Engineer: The target is a Flavobacterium glycosyltransferase involved in cell wall biosynthesis, possibly just one domain of it.

Target sequence: MKQNILISVLIPTFNVEKFINQAIECIRVQSYSNFEIIVVDDCSTDQTYMILDDIKLSEPRLKLYRNEQNLGIVKTLNFALSKSKGDYIVRMDGDDLCHPLKFEKQLEFLLDNPDISLVGCDVYSIDENGRVLNEVKTAKTVECTKKLLKYVSPVLHIWMCKKEIYTILGGYRELGGSEDYDFLLRLDTMGYSFCNISFYGYSVRIRSGNTQTTRGLYQRKIVFYLRKLYRERLEDNSDSFNLKSRDKMTNSNFIFEKLHRASVKYTYEAMKCRSDKRYFMFLFYVIASMVSPFQIQSHFDNLMAKYYLYKFNRNQKEYI

Starting binder, 64 residues: MSSGMSKSEKEEYLKELEEELEKAEDKFQEVLEEWYETGSIAAWLQLIKYRLIALKIFFQMVAV

Predicted starting complex, target first:
């Protein structure tokens, strides 16, 4: 492959001293070598920045920046984007790993399929020691991703995407989470296509720090808000996004929080009953979990995602 | 009936079911917005209604 196409790798970092060496090394050994690495440290309080500063001495493709205060993922990514000069953009997290062929495989796919603007890959989940916990197979066709998009984000945020798409969309928006899902929803309403390659190109590390930033109810409220904005764009070709409406949509409500916590507990009990083959009690707890409308939404989202992934995977295996 | 639909007929019926499902989900989202603003029990019951409609359509899709 000719190496005249520049890839910009955007890496936001915050307190990843234990992992950042491995993350950068995975990029350094990529088979496709014409890239720049744009690392923006979001005011880490550990050794993350010092480690990156040392790596810079031996990796001339690395461009290191630091925020003066913790600004959050969206501002950090948009700053990294503003410094990028590549024709294609790839995001990577500072605590993850990527396969040595990831960039080559994704770039080849986009060049061979010019109608596709953005491409992801299959993913491993790994623990803090790098041990594989789970394999995540993803949607391989534009049709499947379109079906999934209304229920789940069909492409993990570590996609490769044409730089011009970021310019058209104006980068990421301050949603307080799910900036990647918002990006895909906006991309879809503008008529652009995306999918994944059948290749395990990335490993997502599961660790306590990551789980502490994920709040189930808050995330469901953001997803609800994003889908409202998506519907507005479908109807009016624009949406009403602003920080005030976001804050209103995510405000705490004591009664709703209590209902949602009960709903999550009932969901857990339902999973136990299914595992124990107590199907009558399983149904009871599923119905009981409906006291939270956000859990009702979550249950159906998961159901539809499983349905479409199964349908498209089975149909692809049958010939004639 | 022992002679099911052809593959082409199944694909068209599934497309019709998916359109019906999308309409039900659009209504669910509209009522969810109302419920989120008001907290009304009436809106909550409508959410249950549209979810049950969606589940019925889903099971029809699985049966194809």
């Amino acid at each position: 492959m000719k190496q005249n196409i520049l890839i910009s790798v955007l890496i936001p970092t915050f307190n990843v001293e234990k992992f950042i060496n491995q993350a950068i090394e995975c990029i350094r050994v990529q088979s496709y070598s014409n890239f720049e690495i744009i690392v923006v440290d979001d005011c880490s309080t550990d050794q993350t920045y010092m480690i990156l500063d040392d790596i810079k001495l031996s990796e001339p493709r690395l461009k290191l920046y630091r925020n003066e205060q913790n600004l959050g993922i969206v501002k950090t990514l948009n700053f990294a984007l503003s410094k990028s000069k590549g024709d294609y953009i790839v995001r990577m997290d500072g605590d993850d790993l990527c396969h040595p062929l990831k960039f080559e495989k994704q770039l080849e796919f986009l060049l061979d399929n010019p109608d596709i603007s953005l491409v992801g890959c299959d993913v491993y989940s790994i623990d803090e020691n790098g041990r594989v916990l789970n394999e995540v197979k993803t949607a391989k066709t534009v049709e499947c991703t379109k079906k999934l998009l209304k229920y789940v984000s069909p492409v993990l945020h570590i996609w490769m995407c044409k730089k011009e798409i970021y310019t058209i969309l104006g980068g990421y928006r301050e949603l307080g989470g799910s900036e990647d899902y918002d990006f895909l929803l906006r991309l879809d309403t503008m008529g652009y296509s995306f999918c994944n390659i059948s290749f395990y190109g990335y490993s997502v590390r599961i660790r306590s720090g990551n789980t502490q930033t994920t709040r189930g109810l808050y995330q469901r409220k953001i997803v609800f808000y994003l889908r409202k904005l998506y519907r507005e764009r479908l109807e009016d070709n624009s949406d009403s996004f602003n920080l005030k409406s976001r804050d209103k949509m995510t405000n705490s409500n004591f009664i709703f929080e209590k209902l949602h916590r009960a709903s999550v507990k009932y969901t857990y009990e339902a999973m136990k009953c299914r595992s124990d083959k107590r199907y009558f009690m399983f149904l009871f707890y599923v119905i009981a979990s409906m006291v939270s409308p956000f859990q009702i939404q979550s249950h159906f989202d998961n159901l539809m995602a499983k349905y479409y992934l199964y349908k498209f995977n089975r149909n692809q295996k049958e010939y004639i | 009936m022992s002679s099911g639909m052809s593959k082409s007929e199944k694909e068209e019926y599934l497309k019709e079911l998916e359109e019906e499902l999308e309409k039900a989900e659009d209504k669910f989202q509209e009522v969810l917005e109302e419920w989120y603003e008001t907290g009304s029990i009436a809106a909550w019951l409508q959410l249950i209604k549209y979810r049950l409609i969606a589940l019925k359509i889903f099971f029809q899709m699985v049966a194809v």

Where does the binder sit?

Analyst: Its two helices lie against a helical surface of the target, where F224, M290, P293, F300 and Y307 are bordered by charged residues such as K150 and R231. Every structure and outcome here is predicted, not measured.

Engineer: The starting design is our reference. One mutant has E to Q at position 22 and Q to Y at position 29. E22 forms a salt bridge with target K150, and Q29 rests against R231. What is the net effect on binding?

Analyst: Essentially none is predicted. Q22 hydrogen-bonds to K150, while Y29 touches target F224 and R231 and hydrogen-bonds to R227 and Q297. Extra contacts need not bring a gain.

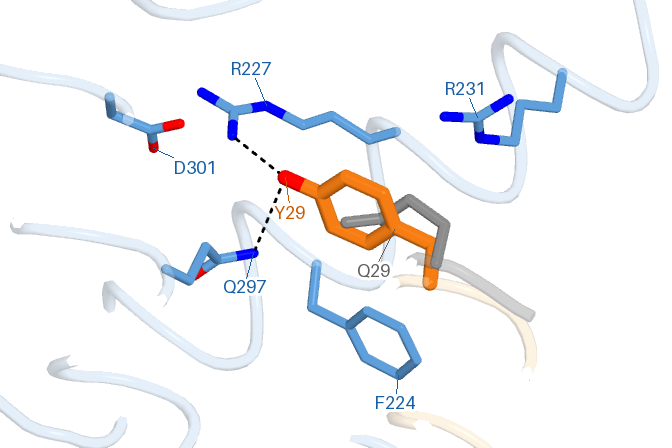
Q to Y at position 29 near target F224, R227, R231 and Q297, with the old side chain gray, the new one orange and target residues blue. These views use one predicted model apiece and draw its polar contacts as dashes; the text goes by what most predictions agree on, which may be fewer bonds.

Engineer: Take L to M at position 14 and Y to F at position 36. L14 grazes target Y307 and K311. Y36 contacts K221, F224, M249 and F294, and hydrogen-bonds to M249's backbone. Would you expect these to help?

Analyst: No, predicted engagement seems unaffected. M14 remains peripheral. F36 still meets target M249 and F294, so the lost hydroxyl appears dispensable here.

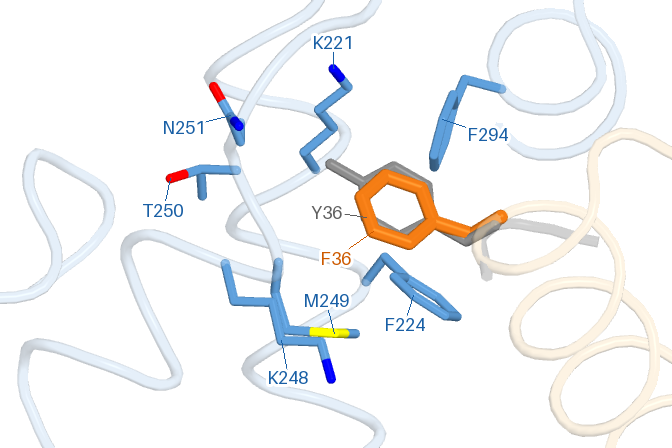
Y to F at position 36, beside target F224, M249 and F294.

Engineer: Consider K to D at position 7 and I to N at position 48. K7 has no lasting target contact, and I48 sits against target M290. A gain or a loss?

Analyst: A predicted loss. D7 stays clear and N48 still meets M290, but binder L21 loses target F300 and binder Y36 loses its backbone hydrogen bond. A polar amide may suit methionine poorly, though either replacement could be responsible.

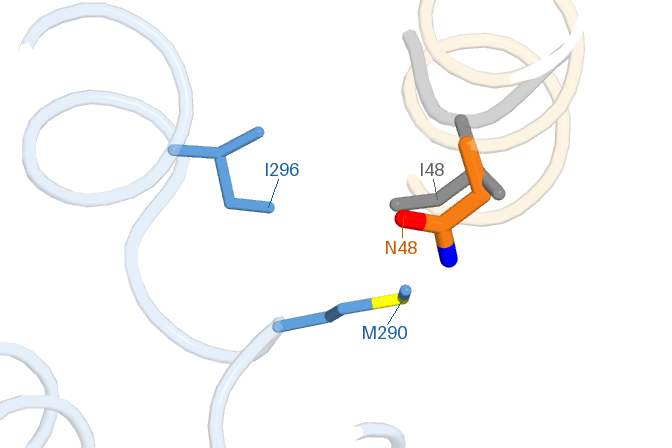
I to N at position 48, beside target M290 and I296.

Engineer: Now Q to R at position 29, beside target R231, and L to N at position 47, against target P293. Is this mutant a poorer binder than the reference?

Analyst: No, it is predicted to be about equivalent. R29 reaches target F224 but brings its positive charge near R231, and N47 keeps P293. Binder L32 gains P293 and binder E33 pairs with K228, perhaps offsetting any repulsion.

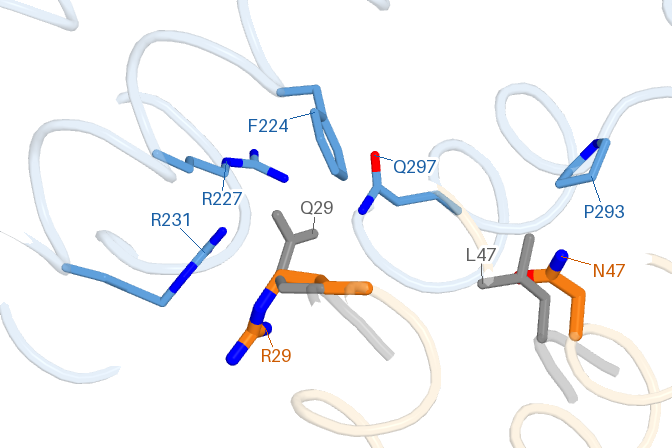
Q to R at position 29 and L to N at position 47, with target F224, R231 and P293.

Engineer: Try E to W at position 18 and A to P at position 54. E18 makes salt bridges with target K147 and K311 and hydrogen-bonds to Y308, while A54 touches F300. Does the modelled complex tighten or loosen?

Analyst: It loosens in the model. W18 only brushes K147 and Y308. P54 keeps F300, and binder E25 gains Y151. The lost charge pairs could explain the result, as could proline straining the second helix.

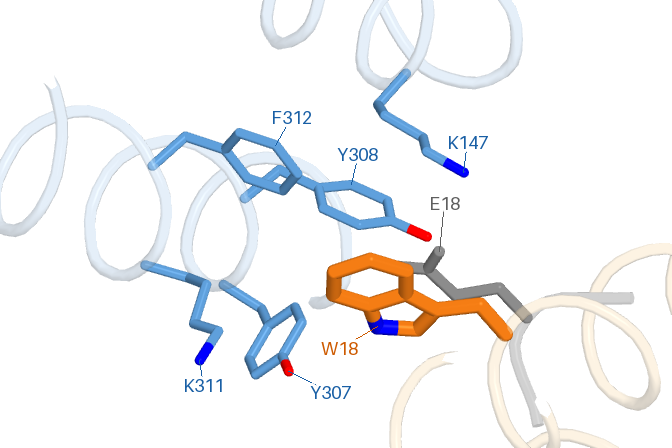
E to W at position 18, near target K147, Y308 and K311.

Engineer: What is the net effect of E to Y at position 22 with Y to W at position 36? The old residues pair with target K150 and nestle among K221, F224, M249 and F294, respectively.

Analyst: No real change is predicted. Y22 leans on K150, and binder E33 pairs with K228. W36 trades target F294 for T250 and F256, suggesting this pocket accepts different aromatic rings.

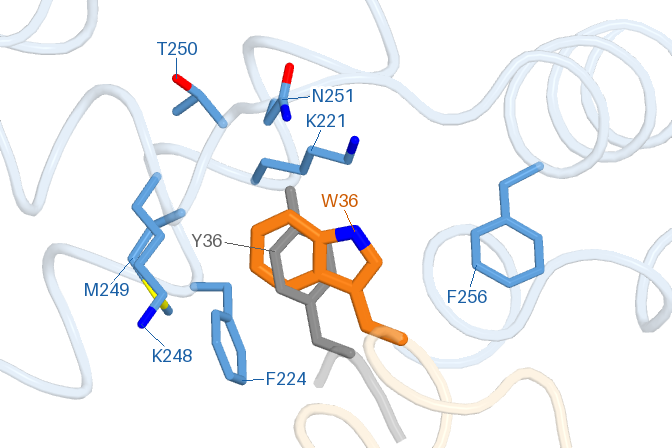
Y to W at position 36, among target K221, F224, M249 and F256.

Engineer: Would you expect E to Q at position 22 to help alongside V to K at position 62? E22 has its bridge to target K150, and V62 touches Y307.

Analyst: Yes, it should help, by the prediction, and this mutant becomes the reference. The pose shifts, leaving Q22 skimming target Y308 and K62 without a stable partner. Binder E18 and L21 both gain Y307, E18 through a hydrogen bond, while E18 gives up its K147 bridge and Y308 bond and L21 leaves F300. The repositioning may be the benefit, but neither replacement is isolated.

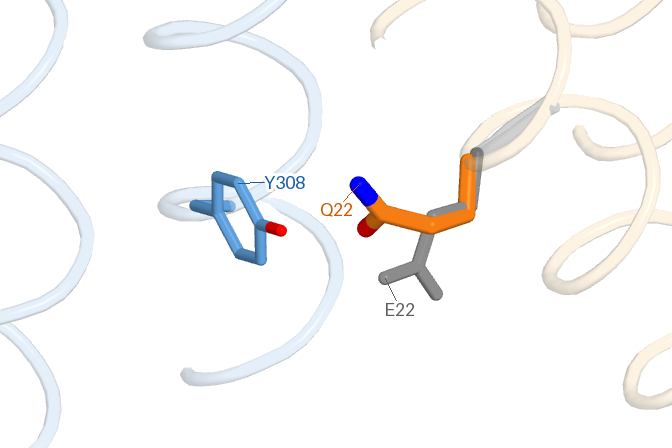
E to Q at position 22 near target Y308, with the earlier binder overlaid on the mutant's pose.

Engineer: Take L to R at position 21 and E to R at position 25. L21 lies against target M304 and Y307. E25 hydrogen-bonds to Y151 and contacts F300 and M304. A gain or a loss?

Analyst: A large predicted loss. The binder cannot be placed reliably, so its contacts are unknown. Two positive charges plausibly fit badly on this largely nonpolar patch near target K150.

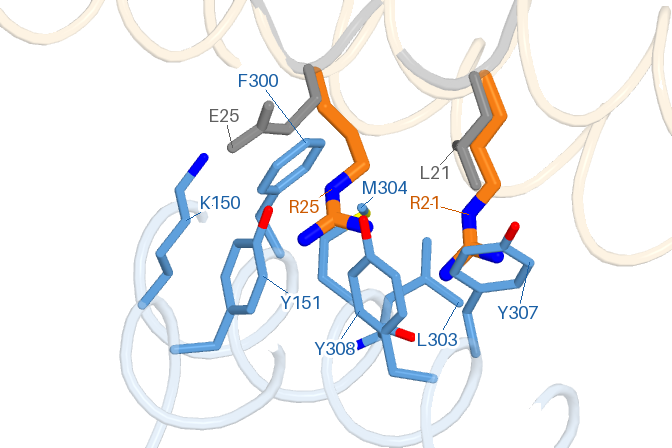
L to R at position 21 and E to R at position 25, overlaid on the reference pose near target Y151, F300, M304 and Y307.

Engineer: Consider E to G at position 25 and Y to R at position 36. E25 holds target Y151, F300 and M304. Y36 now contacts K221, F224, M249 and F294 and hydrogen-bonds to Q297. Is this a poorer binder?

Analyst: Yes, it is predicted to be far poorer. G25 hardly reaches Y151 or F300. R36 keeps F224 and F294 and bonds to M249's backbone, but loses K221 and Q297. Glycine removes packing and can destabilize a helix, while arginine puts charge in an aromatic pocket, so both may contribute.

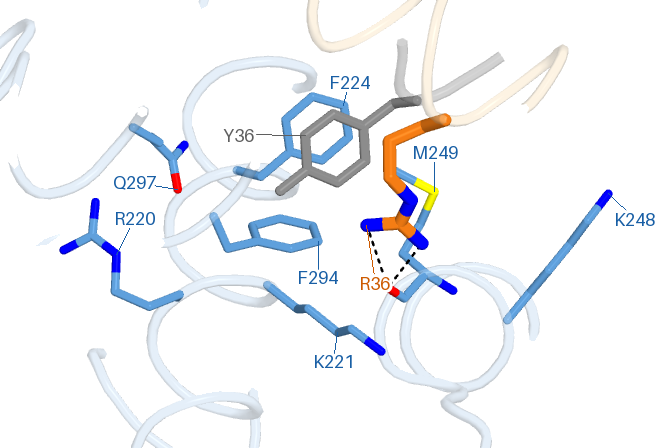
Y to R at position 36, near target F224, M249, F294 and Q297.

Engineer: Try W to F at position 35 and F to V at position 58. W35 touches target F256, P293 and F294, and F58 touches L303, K306 and Y307. Does the complex tighten or loosen?

Analyst: Neither, as modelled. F35 keeps all three partners, and V58 keeps L303 and Y307. A few contacts lapse elsewhere, but smaller hydrophobic residues seem adequate here.

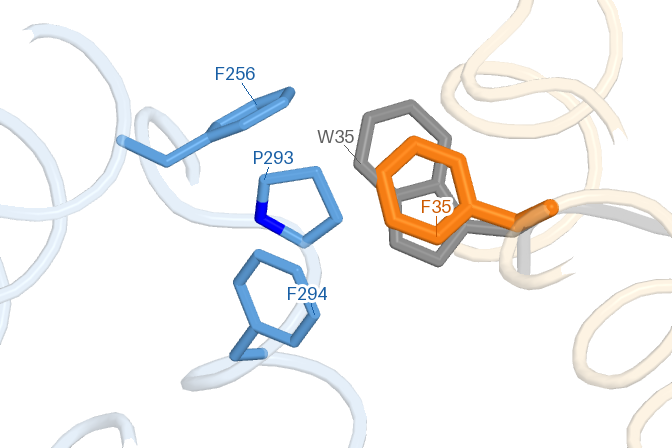
W to F at position 35, against target F256, P293 and F294.

Engineer: Now R to Y at position 51 and M to I at position 61. R51 runs along target M290, I296 and F300 and hydrogen-bonds to H299, while M61 meets Y307. What is the net effect?

Analyst: A predicted net gain, making this the reference. Y51 retains those neighbours, drops the hydrogen bond and adds L303. I61 keeps Y307, and binder Y36 gains a bond to target R220's backbone. A ring probably suits this hydrophobic groove better than a charge, though I61 may share the credit.

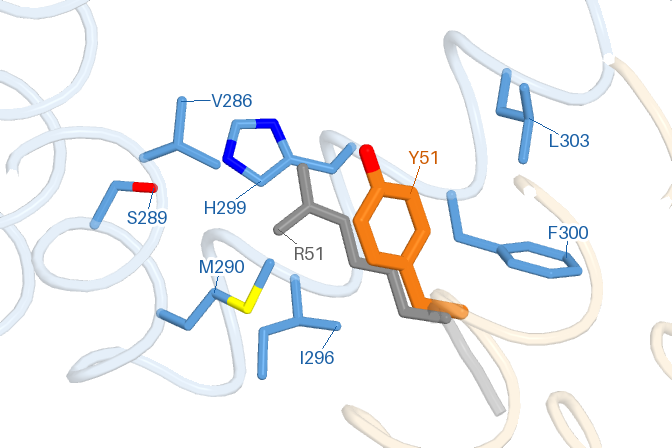
R to Y at position 51, among target M290, I296, H299, F300 and L303.

Engineer: Would you expect Y to F at position 51 with K to Q at position 62 to help? Y51 occupies that groove, and K62 now rests on target Y310.

Analyst: No, computed engagement stays about level. F51 keeps the same partners, and Q62 only brushes Y310. Neither the hydroxyl nor the lysine's charge looks essential.

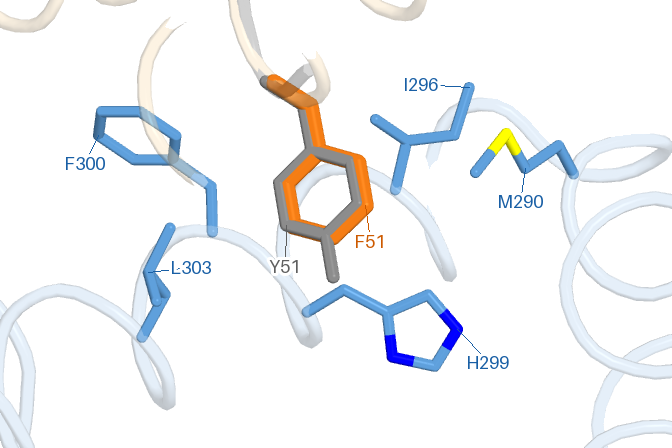
Y to F at position 51, beside target I296, H299, F300 and L303.

Engineer: Take L to I at position 14 and Q to K at position 22, which lightly touch target R314 and Y308, respectively. A gain or a loss?

Analyst: Neither, according to the prediction. I14 still skims R314, and K22 approaches the like-charged target K150 at no evident cost, perhaps because it sits at the rim.

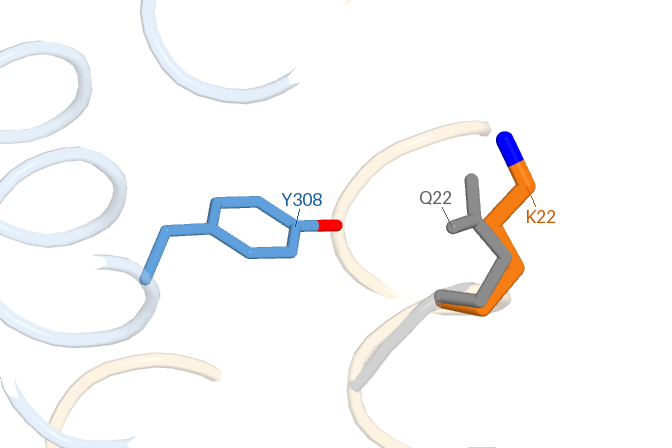
Q to K at position 22, near target Y308.

Engineer: Consider Y to I at position 36 and I to L at position 48. Y36 contacts target K221, F224 and F294 and hydrogen-bonds to Q297 and R220's backbone. I48 touches M290 and I296. Is this a poorer binder?

Analyst: Yes, it is predicted to be poorer. I36 retains only F224 and F294, and both L48 and binder Y51 lose I296. Shape may matter beyond hydrophobicity, though the two effects cannot be separated.

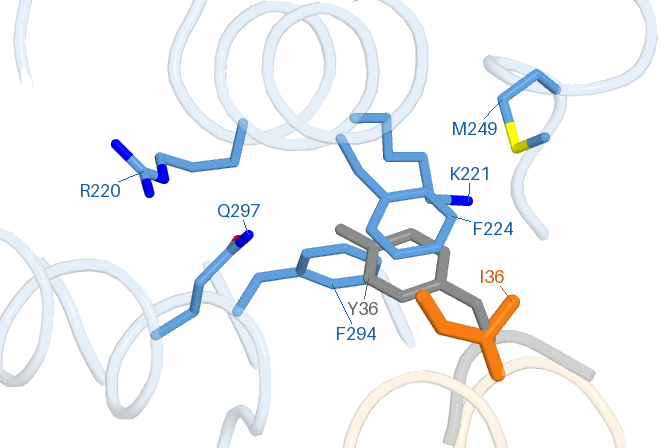
Y to I at position 36, near target R220, F224, F294 and Q297.

Engineer: Which design is best overall?

Analyst: The one carrying Q22, Y51, I61 and K62. Its interface is modelled confidently, and it is predicted to bind far better than the start.

Final sequence: MSSGMSKSEKEEYLKELEEELQKAEDKFQEVLEEWYETGSIAAWLQLIKYYLIALKIFFQIKAV

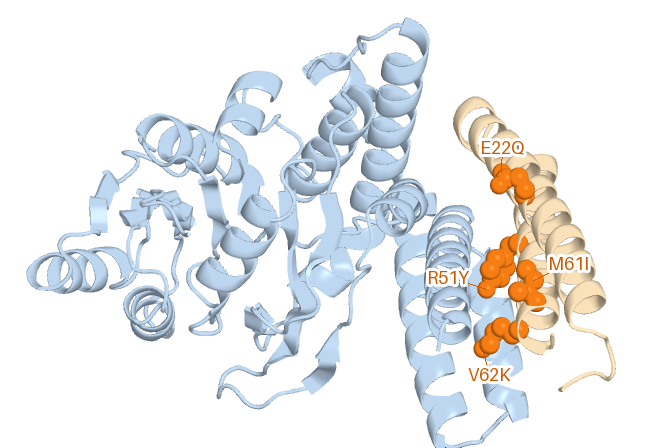
The final complex, with the target pale blue, the binder pale orange and side chains differing from the start as orange spheres.

Engineer: What does this target want from a binder?

Analyst: The predictions favor aromatic rings at binder positions 35 and 36, around target F224, F256 and F294, and at 51, along I296 to L303. They favor isoleucine at 48 against M290, hydrophobic residues at 21, 58 and 61 around Y307, and glutamates at 18 and 25, hydrogen-bonding to Y307 and Y151. Positions 14, 22 and 29 look tolerant.

The cautions come from paired replacements, so individual blame is uncertain. The predictions argue against arginine at 21, 25 or 36, glycine at 25, isoleucine at 36, asparagine or leucine at 48, tryptophan at 18 and proline at 54.